Engineer: The target is a carboxyltransferase domain-containing protein from Actinomycetes.

Target sequence: MNGTRRLRPAGERGLLIETPDDEDVHALATWLRAGTHGHRLVEIVPGPATVLVVGEPGTLADLARELERTAPFARAPEDAGPVTEVKVVYDGVDLDAVCAHSGLTRREVVEQHTGALSRVDYFGFSPGVWYANGVPGVLRVPRMDTPRTRVPEGAVAIANEYTSIYPGGTPGGWRIIGRSVSPSLWDPERTPPNLIDVGDRVRFVAVAP

Starting minibinder: MKDRFFDRNLFYSLSRKAKSVEELVELMIEKFGYEEILDFLEFKAENDPSNRAYKILLKKFKERVR

In silico complex, binder last:
């Protein structure tokens, strides 16, 4: 239960911040980067309900004291981070189920998803997989109770406030509303492999098949 | 440095920052130690065998140590 911030050591050079329910991990990460200690931190790593900070023990000790007297941060305002555009054919296998669950028409689902500007809060699940927060409340649907064994590469999916693109060949319980026709944002054969970062914003654009 | 620890979110962070898959392998060894990351990659490759990313990383990791 995340009622208050909890600060835990993670080795000598790690401080794990467990965030309360009312704290946005991206807002906390932004504050950490911009704060007095930001230039001395080696890593600031947001997770679903955590932020891991890596740095010198003295810096982390000072930060821990500052965090204990700093109120939790609500979701940050939309910022001037880069916008990555993803072209989507909205023919996902779960589109009709999402319509049924949300009460939206197919057209309205597409309008809501493309009209949103979602922010990458963290990476997880697999290398190159990002979680972008910004799915409008009217479009939010839960994960499937039983995940699919194998999700196709490029599947554009939603779950609750998050949207992402599946890397393919993995199990997954998110609702697939379309398929990306844009170049992959993570490719282990590319230099660099990854083209999107925490804090970047994603806009989806509907295109014809 | 000597105070290494494994954290999945740190691993994902390295994967988004690395300039190449080869650099990612070096960073994983530096941050997590050889045995810890080998165990992790083998576990992921065995339990998610269709995931191209873990298969490629495991292959590159093993090639690096030869």
């Amino acid at each position: 239960m995340n009622g208050t911030r909890r600060l835990r050591p993670a080795g000598e050079r790690g401080l794990l911040i467990e965030t309360p329910d009312d704290e946005d991990v991206h807002a906390l990460a932004t504050w950490l980067r911009a704060g007095t200690h930001g230039h001395r931190l080696v890593e600031i790593v947001p997770g679903p309900a955590t932020v891991l900070v890596v740095g010198e023990p003295g810096t982390l000790a000072d930060l821990a004291r500052e965090l204990e007297r700093t109120a939790p941060f609500a979701r940050a305002p939309e910022d001037a981070g880069p916008v990555t555009e993803v072209k989507v054919v909205y023919d996902g296998v779960d589109l009709d189920a999402v319509c049924a669950h949300s009460g939206l028409t197919r057209r309205e689902v597409v309008e809501q998803h493309t009209g949103a500007l979602s922010r990458v809060d963290y990476f997880g699940f697999s290398p190159g997989v990002w979680y972008a927060n910004g799915v409008p409340g009217v479009l939010r649907v839960p994960r499937m109770d039983t995940p699919r064994t194998r999700v196709p590469e490029g599947a554009v999916a939603i779950a609750n406030e998050y949207t992402s693109i599946y890397p393919g060949g993995t199990p997954g319980g998110w609702r697939i509303i379309g398929r990306s026709v844009s170049p992959s944002l993570w490719d282990p054969e590319r230099t660099p492999p990854n083209l999107i970062d925490v804090g970047d914003r994603v806009r989806f654009v509907a295109v014809a098949p | 440095m000597k105070d290494r620890f494994f954290d999945r979110n740190l691993f994902y962070s390295l994967s988004r920052k690395a300039k190449s898959v080869e650099e990612l392998v070096e960073l994983m060894i530096e941050k997590f130690g050889y045995e810890e990351i080998l165990d992790f990659l083998e576990f992921k490759a065995e339990n998610d065998p269709s995931n191209r990313a873990y298969k490629i990383l495991l292959k590159k990791f093993k090639e690096r140590v030869r």

Analyst: All structures and binding outcomes here are computed, and none has been measured.

Engineer: Can you tell me whether M1G/Y12N makes this a weaker predicted binder?

Analyst: Yes, weaker. The swaps trim the binder's first residue and replace an aromatic ring in helix 1 with a small amide. Neither version settles into a reliable pose, so contacts cannot explain the drop. The starting design remains the incumbent.

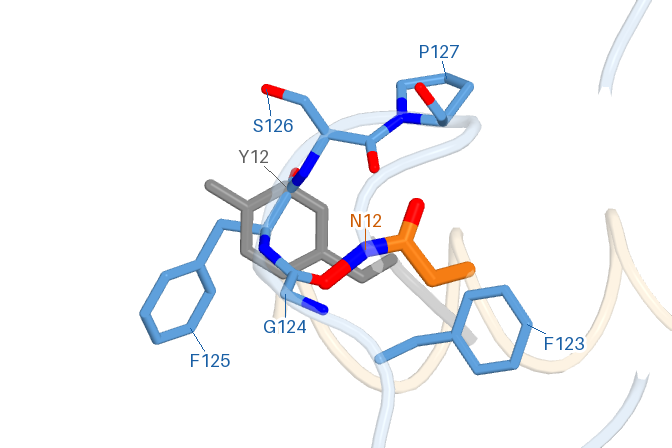
Y12N near target residues F123 to P127, with the old side chain gray, the new one orange and the target's residues blue. These views use one predicted model apiece and draw its polar contacts as dashes; only those that persist from model to model count as bonds in the text.

Engineer: After L10F, is the binder expected to bind more or less avidly?

Analyst: Less avidly, it seems. Helix 1 gets a bulkier hydrophobic side chain, but placement on the target remains uncertain and the cause is unclear. L10 stays.

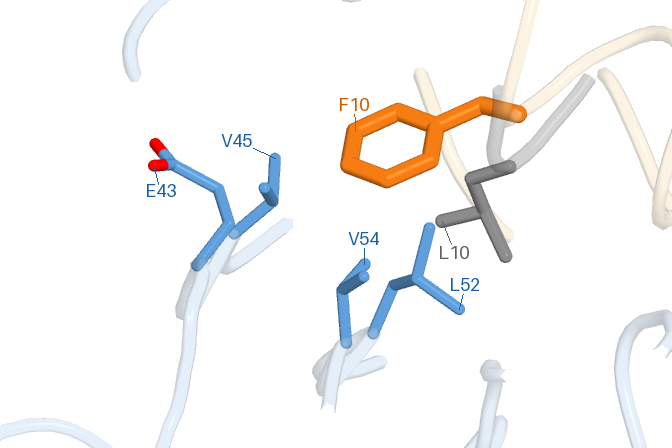
L10F with target residues E43, V45, L52 and V54.

Engineer: Is predicted binding better with S13Y?

Analyst: Yes, better. A credible pose appears, with the binder's Y13, in helix 1, lying against the target's strand residue E43 and hydrogen bonding to it. Tyrosine offers a broad ring and a far-reaching hydroxyl, which may provide an anchor that serine could not. This becomes the incumbent.

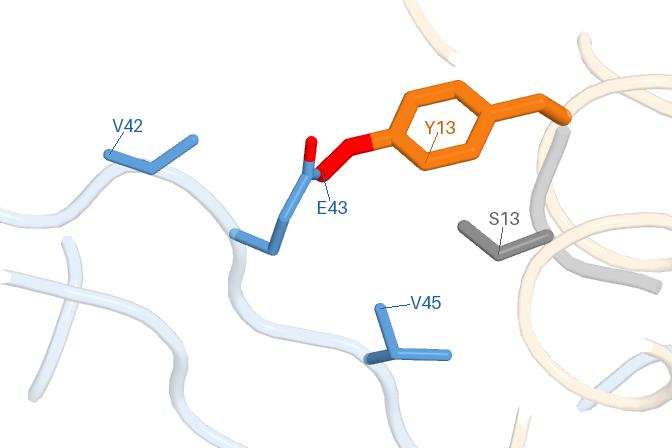
S13Y with target residues V42, E43 and V45.

Engineer: Might Y12R/K60S weaken binding in the model?

Analyst: Yes, greatly, and the pose becomes unreliable. The incumbent's Y12 rests on the target's V45, P46 and V198 and hydrogen bonds to its R33, while K60 in helix 4 only grazes target P188. Arginine probably suits that nonpolar patch and neighbouring positive charge poorly, though the swaps are not separated.

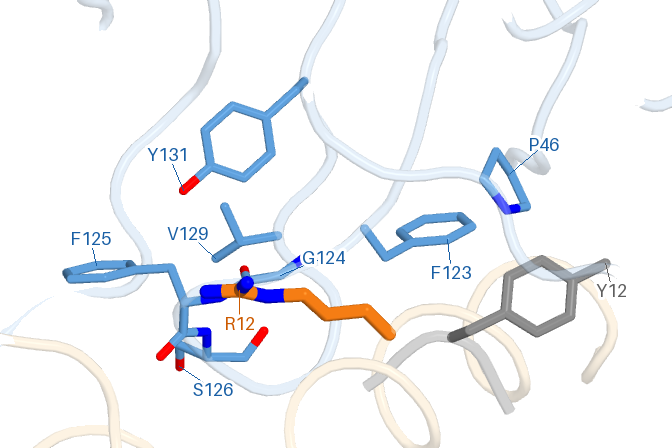
Y12R with target residues P46, F123 to S126, V129 and Y131.

Engineer: Does F11Y/K31Y make predicted binding more or less avid?

Analyst: Much less avid, with no dependable pose. The binder's F11 lies along the target's G124 to P127 loop, where an added hydroxyl might be buried without a partner. Its K31, in helix 2, makes a salt bridge with target E43 that tyrosine cannot keep. Either could be responsible.

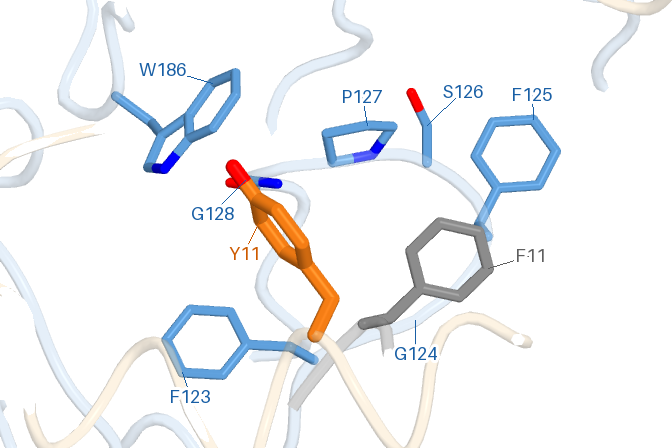
F11Y with target residues F123 to G128 and W186.

Engineer: Does the model have it binding better with Y12K/S50K?

Analyst: No, far worse, and placement is again uncertain. A positive side chain once more replaces the binder's Y12 ring. Its loop residue S50 also gives up a hydrogen bond to the backbone of target G169, a close approach that may not suit a long lysine.

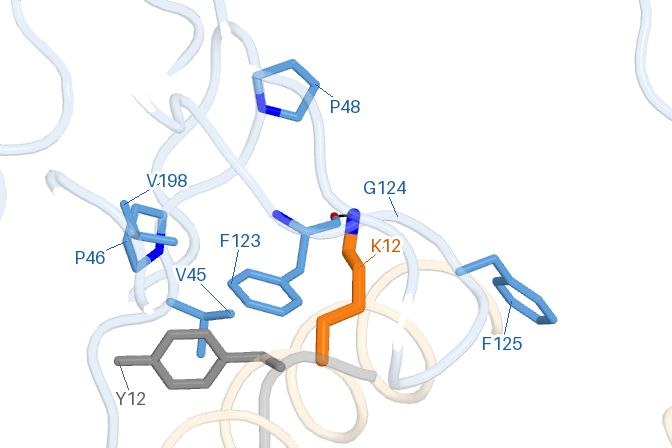
Y12K with target residues V45, P46, P48, F123 to F125 and V198.

Engineer: I wonder whether K19F gives a weaker predicted binder.

Analyst: Yes, much weaker, without a convincing pose. The binder's K19 sits in a loop and merely brushes the target's T191, P192 and P193. So light a contact does not explain the loss, though a mostly exposed position may favor a polar side chain.

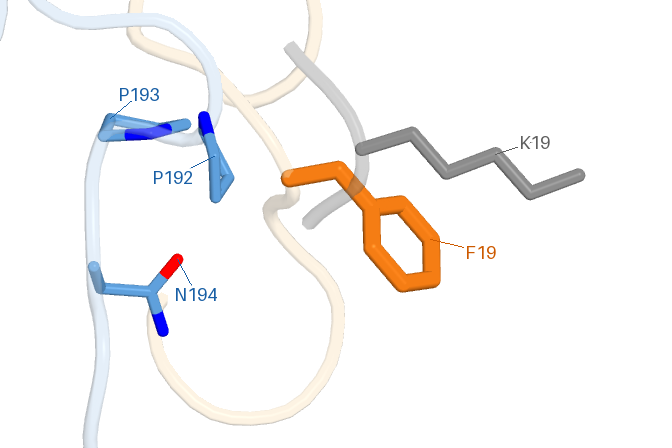
K19F with target residues P192, P193 and N194.

Engineer: After L24E/L57M, is modelled binding more or less avid?

Analyst: Far less avid, and no clear pose survives. The binder's L57, in helix 4, nestles against target P127, W186 and P188, while L24 in helix 2 just reaches target P193. Flexible methionine may fit those rings less snugly, or glutamate may disturb the binder's own helix packing.

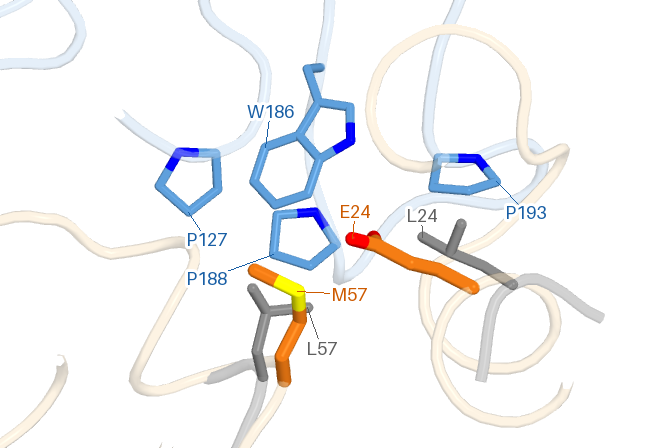
L24E/L57M with target residues P127, W186, P188 and P193.

Engineer: Is it predicted to bind better with D48S/Y54F?

Analyst: Yes, better, and this is the new incumbent. In helix 4, the binder's Y54 touches target P127, while F54 covers S126 too. Loop position 48 loses its charge and still only skims the target near G169. Shedding a hydroxyl may let the ring sit closer, but neither swap is isolated.

Elsewhere, binder D3 gains a salt bridge to target R13, binder F5 meets target G14, and binder N9 hydrogen bonds to target T50. The binder's S50 loses its bond to target G169.

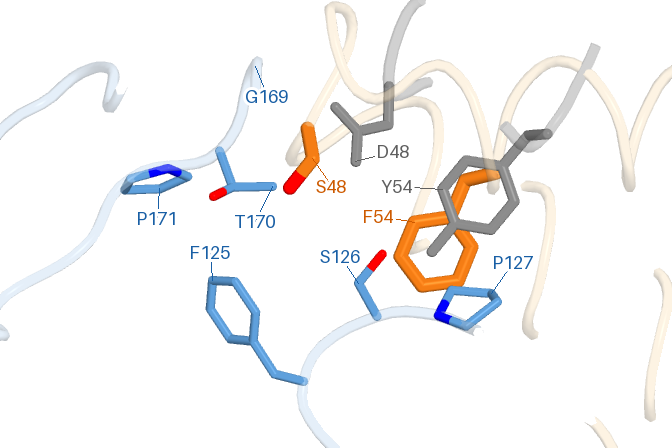
D48S/Y54F with target residues F125 to P127 and G169 to P171.

Engineer: Would N9Q/I56K make the binder weaker in the predictions?

Analyst: Yes, far weaker, with no trustworthy pose. The binder's N9, in helix 1, touches target G47 and bonds to target T50, a geometry that longer glutamine could spoil. In helix 4, lysine replaces an isoleucine whose branched, nonpolar shape seems suited to its partner, target P188.

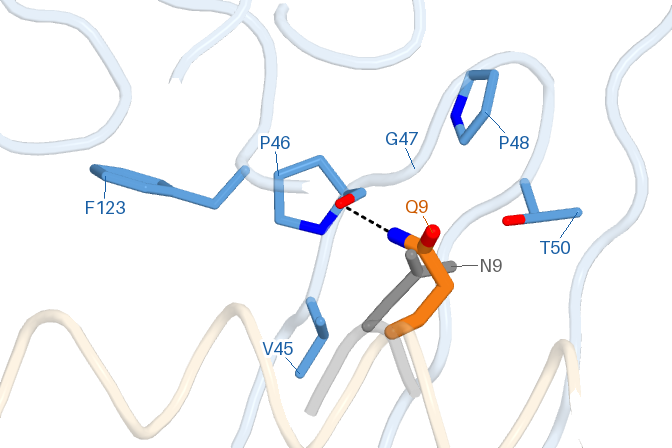
N9Q with target residues V45 to P48, T50 and F123.

Engineer: With F6Y/K19Q, should we expect more or less avid binding?

Analyst: Much less avid. The binder's loop residue F6 has no consistent partner, whereas Y6 lies on target A10 and L52. But binder F5 moves from target A10 and G14 to P48 and T50, and binder D3 loses its salt bridge. Q19 brushes the same residues as K19. The tyrosine may be displacing a more useful neighbour.

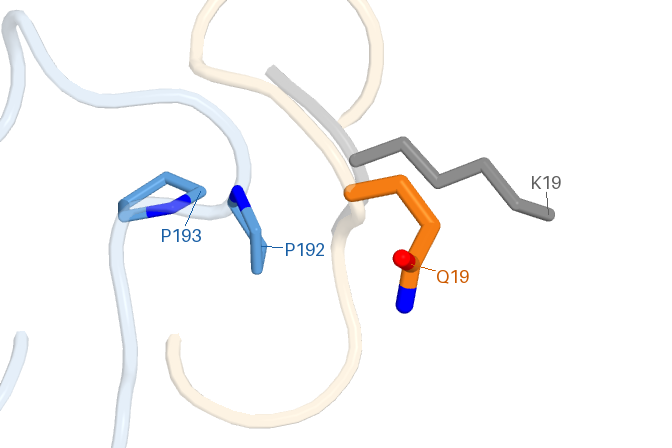
K19Q with target residues P192 and P193.

Engineer: Does F6Y/I56K improve predicted binding?

Analyst: No, it is far worse, and the pose is uncertain. Binder position 6 gains a hydroxyl, and I56 no longer covers target P188. Both candidates containing I56K lose a reliable pose, which casts suspicion on the lysine without isolating it.

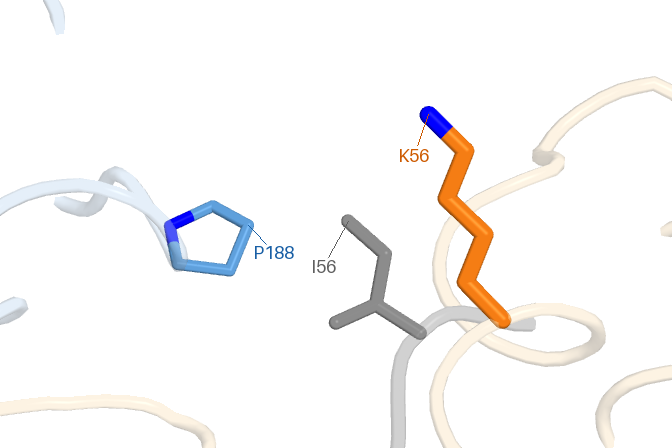
I56K with target residue P188.

Engineer: Can you say whether R16A/F43E weakens predicted binding?

Analyst: Not weaker; stronger, in fact, so it becomes the incumbent. In helix 1, the binder's A16 keeps arginine's contact with target F123 and its backbone hydrogen bond to target N194, but loses the salt bridge to target D197. Binder S15 also loses a bond to the backbone of target G128.

The binder's position 43, in helix 3, has no lasting target contact either way. These contacts don't explain the gain. Alanine may relieve crowding, or glutamate may suit the binder's surface.

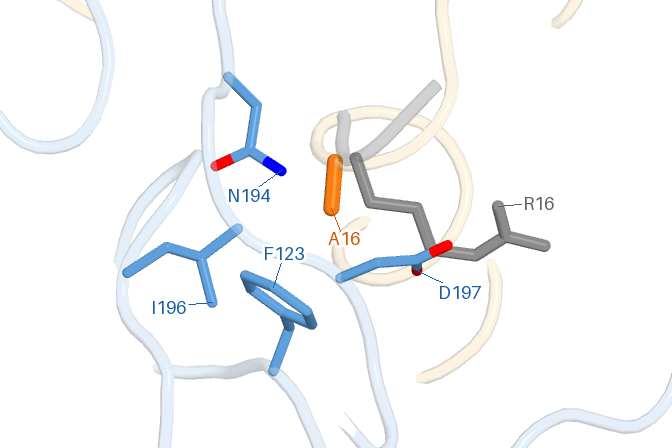
R16A with target residues F123, N194, I196 and D197.

Engineer: After K19Q alone, is computed binding more or less avid?

Analyst: Apparently neither; it looks unchanged, and the incumbent stays. Both side chains skim target T191 to P193. Given the K19F result, this binder position seems to accept a flexible polar residue without needing a charge.

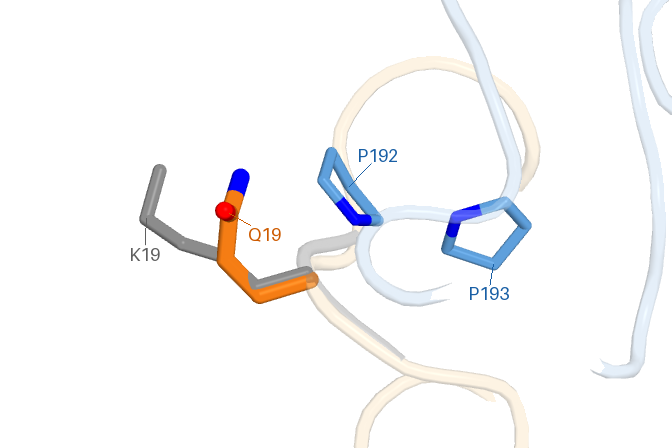
K19Q with target residues P192 and P193.

Engineer: Is predicted binding better with F6Y/K19Q on this incumbent?

Analyst: No, worse. Q19 keeps its light touch and is neutral alone, which points to F6Y. The previously unengaged position now lies on target A10 and L16, and binder Y13 gains a hydrogen bond to target E43. However, binder F5 leaves target A10 and G11, and the D3 salt bridge breaks again. The new contacts apparently fail to repay those losses.

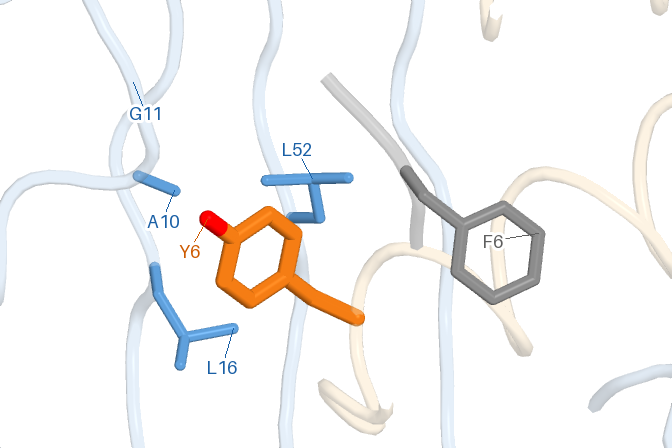
F6Y with target residues A10, G11, L16 and L52.

Engineer: Might D3L/S50D leave a weaker predicted binder?

Analyst: Not weaker, just equivalent, so the incumbent holds. Binder position 3 trades its salt bridge with target R13 for nonpolar contact with target V54. Binder position 50 trades contact with target G169 for a salt bridge with target R150. Binder M1 also reaches target R13 and V42, and binder L10 meets target V45. Gains and losses may cancel.

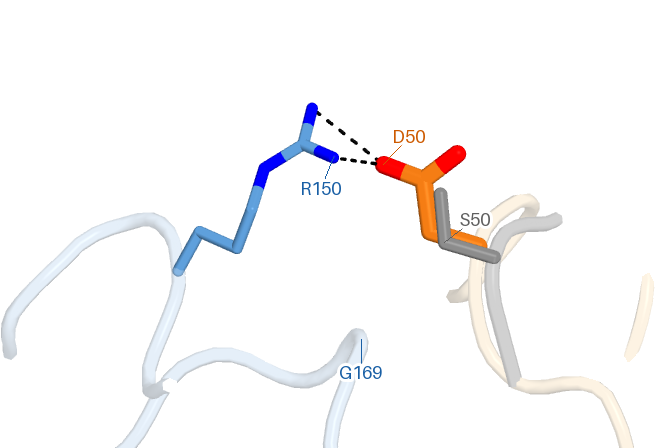
S50D with target residues R150 and G169.

Engineer: Which design comes out best overall?

Analyst: The one carrying S13Y/R16A/F43E/D48S/Y54F. It has a confident modelled interface and is predicted to bind far better than the start.

Final sequence: MKDRFFDRNLFYYLSAKAKSVEELVELMIEKFGYEEILDFLEEKAENSPSNRAFKILLKKFKERVR

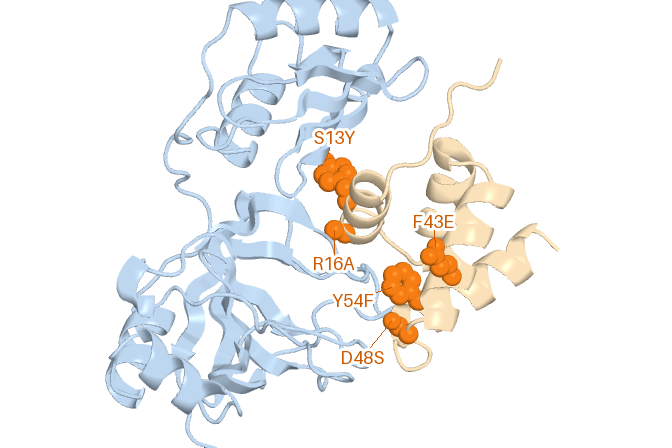
The final complex, with the target pale blue, the binder pale orange and side chains that differ from the start as orange spheres.

Engineer: What does this target want from a binder?

Analyst: The predictions favor aromatic and nonpolar cover for the target's F123 to P127 loop. Binder F11, A53, F54 and L57 gather around target P127, while Y12 now lies along that loop and hydrogen bonds to the backbone of target F125. Binder V21 and I56 cover target P188, and alanine suffices at binder position 16 beside target F123.

On the target's strands, they favor tyrosine at binder position 13, the only single swap predicted to help, which ends up against target V45. Binder F5 and L10 supply hydrophobic contact with target L52.

Polar contacts complete the modelled interface. Binder D3, K17 and R52 form salt bridges with target R13, D197 and E189, respectively. The backbones of binder S15 and A16 bond to target W186 and N194, and binder N51 bonds to target S126.

The predictions disfavor phenylalanine at binder position 19 and tyrosine at 6, and at 10 in the starting design. Less certainly, since those swaps come in pairs, they argue against polar or charged replacements for the binder's Y12 and I56, and against disturbing its F11 or L57.